# Mutating a minibinder against a MarR family regulator

Our target is a DNA-binding MarR family transcriptional regulator from Actinomycetes.

Target sequence: MLQKNTTKRIGYWLLHLHQQFDAATGALLHEQRLTRRDWQILHALQIGLGSVAELDAAFAPFLVADGARTYQPIVDDFTARGWVESAGAALRLTAAGEAAHERAEALVNAHADDSLRGITEEEFLAANAVLAKISANIDTD

Starting binder: MSKKAKKFKKTMKKFIEIFEEEAKKNGGNPLLKLAKKIYKKAMKKLKSANDDEEAKIIEKARRDMFFIFFLGFGS

In silico complex, binder last:
């Protein structure tokens, strides 16, 4: 139920921030033809996930929302761009893929720094902890 | 080890403990190995880092750990 005062509920902020993050990432990475999900998959590979199976497991909560059964098509696009190579199921970034990741990461990090102006690490961690607790309360573990 | 590196080490260990507890409850966690890898890489690099390098290493590892935390518990 919406409040009559100007105080917005947490659900409003969750939706608004999600939409803002998606729009900002798309604008930041337009020249690289990367969506927010594309960036996340590229970053997961750079950190050390090494197969489509590992990517699908790690991103499982998002598959239905993305209209996807697997993130193989994103990996196929990266392969076609020369960013990813495979040996069987094992995936690795090429030198071109590492360079593409570095360019995208620099833009994403600069935007994140700007977005968090005046917010302490403690405040940021506390907000995430509260959201995680709310999520746990809603789940039927 | 600097005061910043000690605080970083404590923070990273807390994240790893969260992933370990989830792995125990759920018969595994696809991100636990990656969380440990992020931590080990950062600690190795910090052994020979100057002050500027230290700050960059810590910031990269923090961002990577928050990223996988979002994959495992949020977003």

Every structure and binding outcome we discuss comes from computation, with nothing measured.

## 1. K37S/R62Y/R63Q

Here K37S/R62Y/R63Q sharply lowers predicted binding against the starting binder, our first reference. In that reference, Lys37 only grazes the target, while Arg62 and Arg63 on helix 3 form salt bridges with the target's Glu121 and Asp113. Neutral replacements cannot keep those bridges, which may be why no reliable pose emerges.

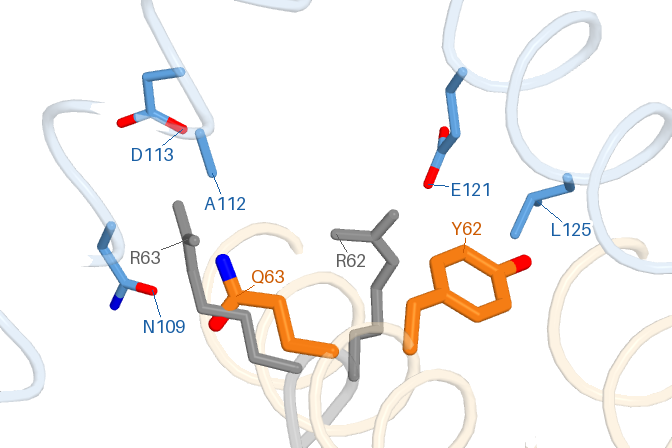
R62Y and R63Q beside target Asn109, Asp113 and Glu121, with old side chains gray, new ones orange and target residues blue. These views use one predicted model apiece and draw its polar contacts as dashes; the text goes by what most predictions agree on, which may be fewer bonds.

## 2. R62Q/D64A

R62Q/D64A is worth a look, because it severely impairs modelled binding. Besides giving up the Arg62 charge, we remove Asp64, which hydrogen-bonds to target His43 and rests against target Ile47. The pose becomes uncertain, and either mutation could be responsible.

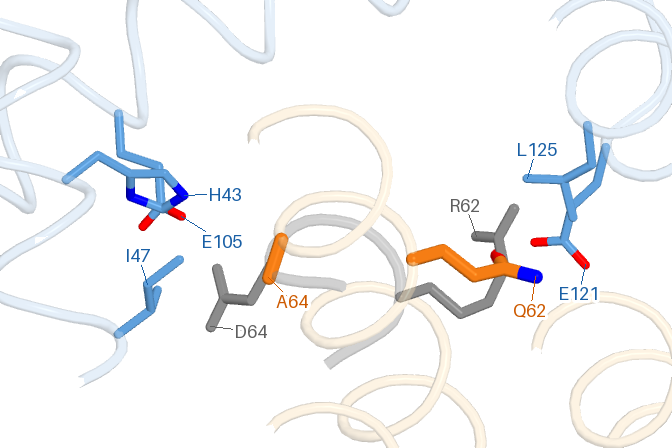
R62Q and D64A near target His43, Ile47 and Glu121.

## 3. G74A

With G74A, we expect binding to stay level with the reference. This loop position brushes target Phe62, and alanine adds only a faint touch on target Pro61. We keep glycine.

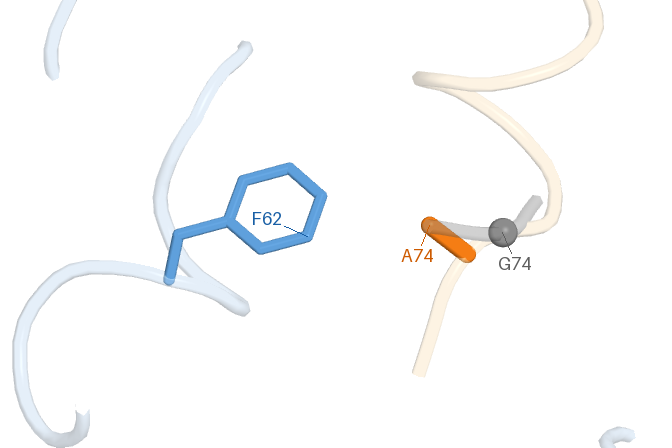
G74A beside target Phe62.

## 4. L34V/K37F

Predicted binding after L34V/K37F is worse than the reference's. On helix 2, Leu34 covers the target's Ile47, Gly48 and Leu49, whereas the shorter valine reaches only Leu49. Phe37 also settles on that leucine, apparently without making up the difference.

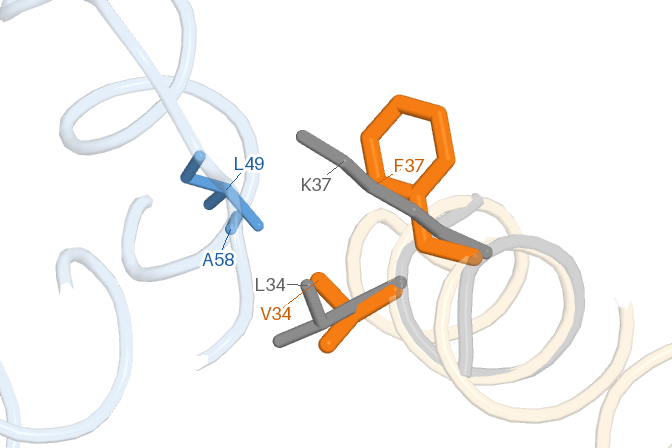
L34V and K37F near target Leu49 and Ala58, with the old binder laid onto the new pose.

## 5. K60M

Modelling K60M suggests poorer binding. Lys60 hydrogen-bonds to target Gln46 and pairs with target Glu105. Methionine, similarly long but uncharged, does neither. Binder residues Lys41 and Leu71 gain contacts, yet the lost polar pairings seem to matter more.

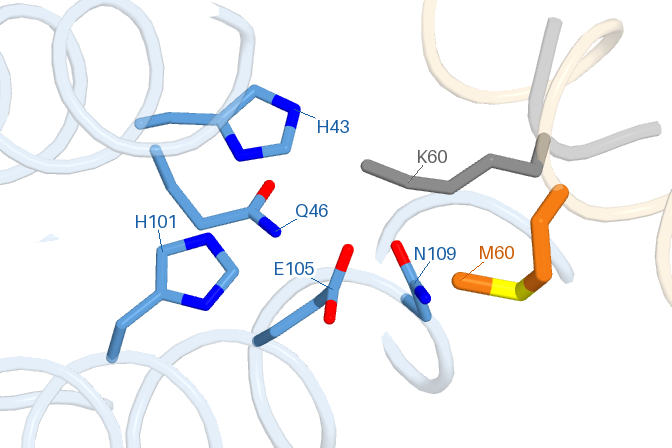
K60M among target Gln46, Glu105 and Asn109.

## 6. I38E/K41Y/R62N

For I38E/K41Y/R62N, predicted binding heads steeply downward, with no dependable pose. Ile38 lies against target Ile47, which Lys41 just grazes, so glutamate would bring charge to a hydrophobic contact. We also remove Arg62 again and cannot separate the effects.

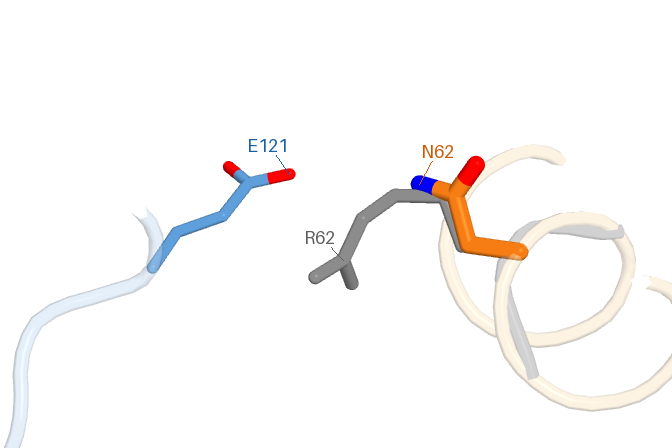
R62N near target Glu121, with the variant laid onto the earlier design's pose.

## 7. P30V/E59K

Here P30V/E59K raises predicted binding, and we have a new reference. Glu59 sits near a like charge, target Asp113, and lysine turns that into a salt bridge. On helix 2, Val30 trades proline's contact with target Ala57 for Leu49, Glu54 and Ala58. The binder's Leu31 now meets Ala58 too, although Lys60 loses its hydrogen bond to target Gln46. Both mutations plausibly contribute.

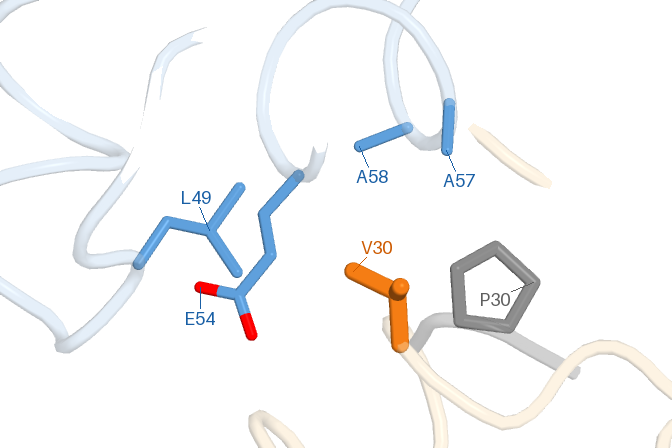
P30V among target Leu49, Glu54, Ala57 and Ala58.

## 8. L31I/S75V

Take L31I/S75V, which impairs computed binding. Isoleucine preserves the contact with target Ala58, but the terminal valine loses serine's contact with target Phe62. That loss may explain the result, though isoleucine could also suit the helix less well.

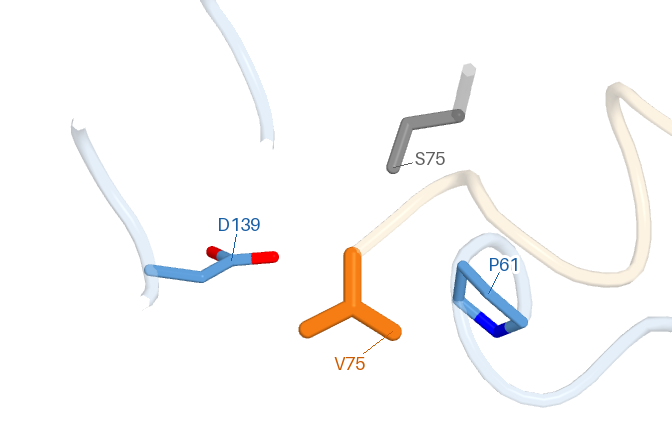
S75V with target Pro61 and Asp139, the old binder laid onto the new pose.

## 9. L34E/D64E/S75G

Once we make L34E/D64E/S75G, binding is expected to fall far below the reference. We put charge where Leu34 meets target Ile47 and Leu49, lengthen the partner of target His43, and remove the side chain touching target Phe62. The first looks especially unfavorable, but there is no trustworthy pose to check.

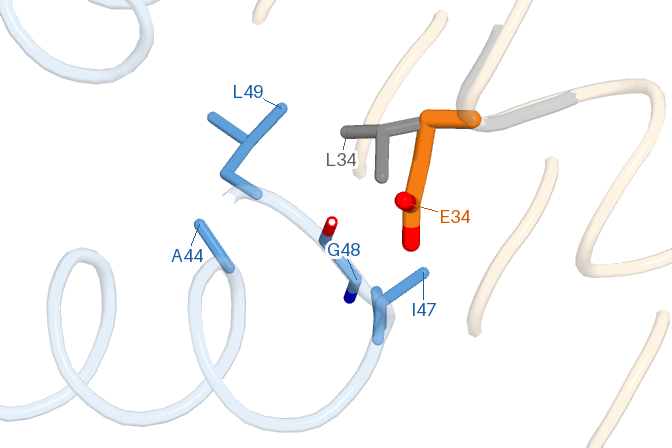
L34E near target Ile47, Gly48 and Leu49, with the variant laid onto the earlier design's pose.

## 10. E21K/K41R/I58T

Predicted binding after E21K/K41R/I58T is better than the reference's, so we carry all three forward. Lys41 only skims target Gln46 and Ile47, whereas arginine's longer reach brings a hydrogen bond to the Ile47 backbone. That is the visible gain. Positions 21 and 58 make no lasting target contact before or after, but could help indirectly.

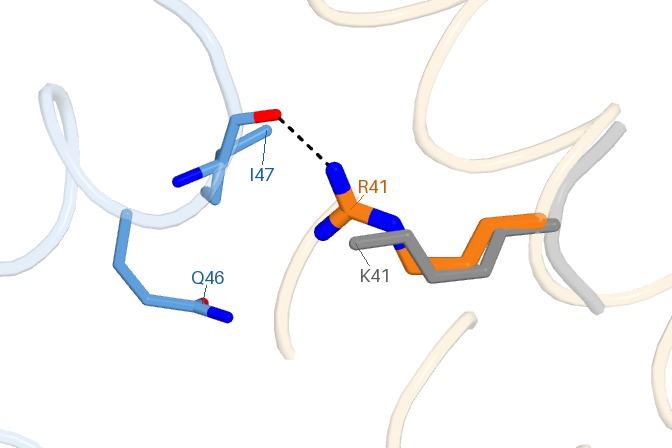
K41R beside target Gln46 and Ile47.

## 11. L31E/L71V

Modelling L31E/L71V suggests much poorer binding, and the pose is unresolved. Leu31 rests on target Ala58 and Leu71 on target Phe59. Charging one and shortening the other probably undermines this nonpolar packing.

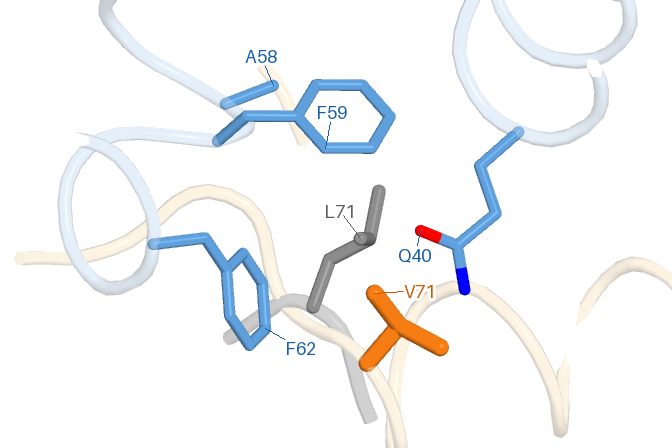
L71V near target Phe59 and Phe62, with the variant laid onto the earlier design's pose.

## 12. F66G

For F66G, predicted binding moves upward, and this becomes our reference. Phe66 lies against target Phe124 and Leu125 in the starting design, but by now has no steady contact, and glycine makes none either. The binder's Phe70, however, gains packing on target Phe62. Perhaps removing bulk lets helix 3 settle differently.

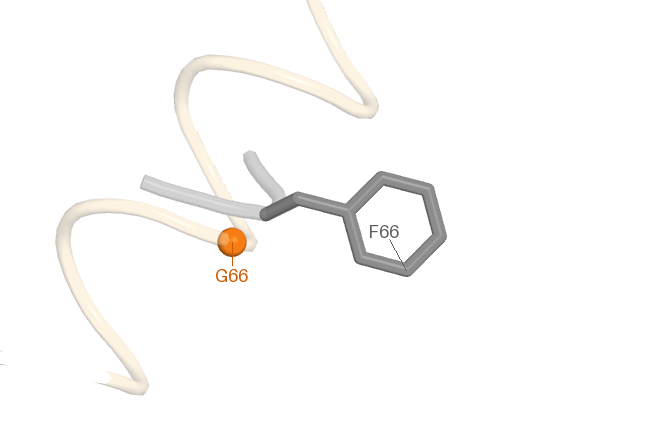
F66G, with no target residue close enough to draw.

## 13. L31D/I38T/F67H

Here L31D/I38T/F67H greatly lowers predicted binding, leaving no convincing pose. Three hydrophobic side chains become more polar: Leu31 on target Ala58, Ile38 on target Ile47, and Phe67, which spans target Gln40, His43, Ala44 and Ile47. Burying polar groups there is probably costly.

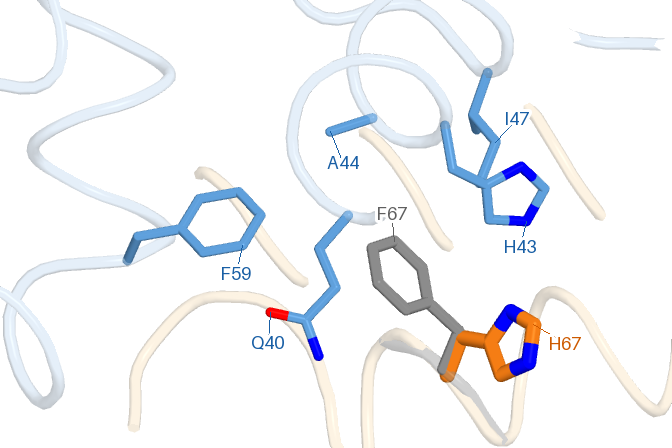
F67H near target Gln40, His43, Ala44 and Ile47, with the variant laid onto the earlier design's pose.

## 14. K37L/R63F

Consider K37L/R63F, which badly impairs modelled binding. Lys37 by now hydrogen-bonds to the backbone of target Gly48, where leucine can only pack. Phe63 gives up arginine's contacts with target Asn109 and Asp113 for Trp39, His43 and Val108. Although Lys60 regains target Gln46, the new packing seems a poor exchange for a hydrogen bond and a salt bridge.

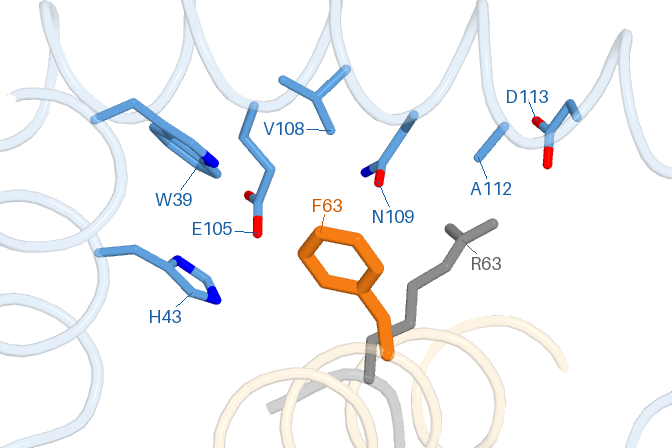
R63F among target Trp39, His43, Val108, Asn109 and Asp113.

## 15. L34F/R62I/R63Y

With L34F/R62I/R63Y, binding is expected to drop far below the reference. Phe34 keeps leucine's partners and adds target Glu54. Arg62 now hardly reaches target Glu121, and isoleucine packs on target Phe124 and Leu125 instead. Tyr63 hydrogen-bonds to target Asp113, and binder helix 1 gains contacts. So more contact need not help: the missing Arg63 salt bridge, and Val30 leaving target Leu49, may outweigh it.

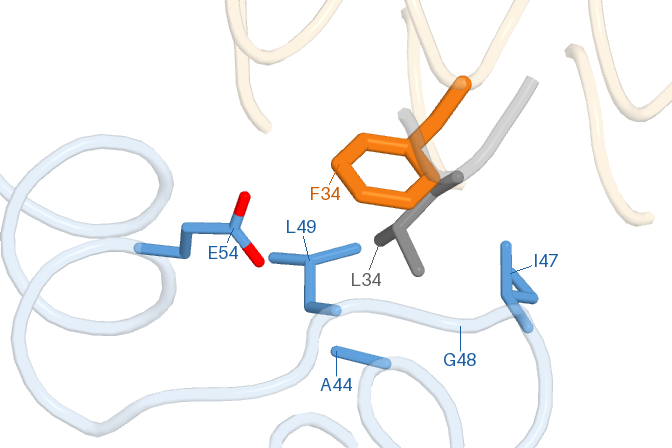
L34F beside target Ile47, Gly48, Leu49 and Glu54.

## 16. V30F

Predicted binding after V30F is worse than the reference's. Valine sits on target Leu49, while phenylalanine lies on target Ala57 and Ala58, and the binder's Leu31 loses Ala58. The ring seems to crowd out its neighbor.

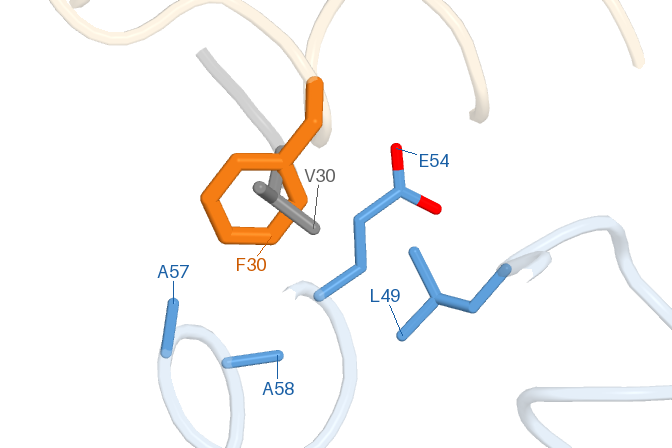
V30F among target Leu49, Glu54, Ala57 and Ala58.

## 17. G74A

Modelling G74A on the current reference suggests essentially unchanged binding. Glycine's faint touch on target Phe62 disappears, so this position appears peripheral. Glycine stays.

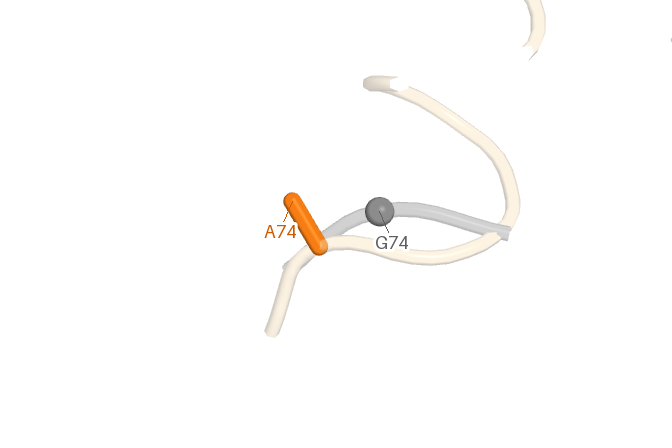
G74A, with no target residue near enough to show.

## 18. R41K/L71F

For R41K/L71F, predicted binding goes sharply downward. Lysine loses arginine's hydrogen bond to the backbone of target Ile47. Phe71 keeps target Phe59 and adds Gln40 and Phe62, but the binder's Phe70 loses Phe62. The missing bond and competition between rings could both contribute.

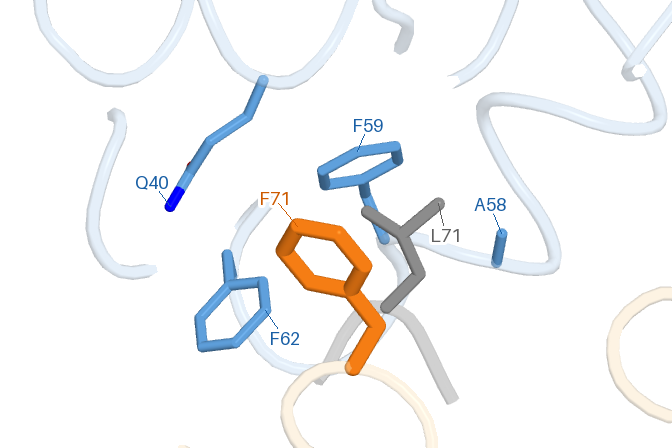
L71F among target Gln40, Phe59 and Phe62.

## What the target asks of a binder

Our best design comes from step 12 and carries E21K/P30V/K41R/I58T/E59K/F66G. It has a confidently modelled interface and is predicted to bind far better than the start.

Final binder: MSKKAKKFKKTMKKFIEIFEKEAKKNGGNVLLKLAKKIYKRAMKKLKSANDDEEAKITKKARRDMGFIFFLGFGS

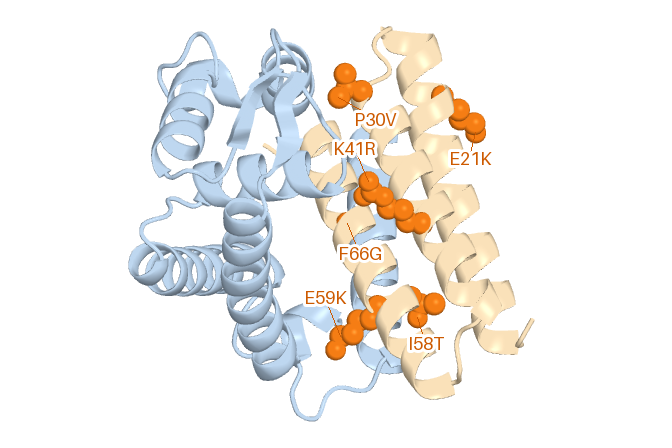
The final complex, with the target pale blue, the binder pale orange and side chains that differ from the start as orange spheres.

The predictions favor a hydrophobic center with well-matched sizes. The binder's Leu34, Ile38 and Phe67 surround target Ile47, Val30 and Leu31 meet target Leu49 and Ala58, and Phe70 and Leu71 meet target Phe62 and Phe59.

Around that center, they favor positive side chains. The binder's Lys59 and Arg63 pair with target Asp113, Lys60 with Glu105, and Lys33 with Glu54. Its Lys37 and Arg41 hydrogen-bond to the target backbone at Gly48 and Ile47. Binder Asp64 is the acidic exception, bonding to target His43 despite nearby Glu105.

The predictions argue against making the center polar, trading salt bridges for packing, or adding bulk at binder position 30, and they prefer glycine to phenylalanine at 66. Every variant replacing Arg62 also fares far worse, though always alongside other mutations. Most of these preferences rest on such combined changes, so the evidence is most direct for Val30, Lys60 and Gly66.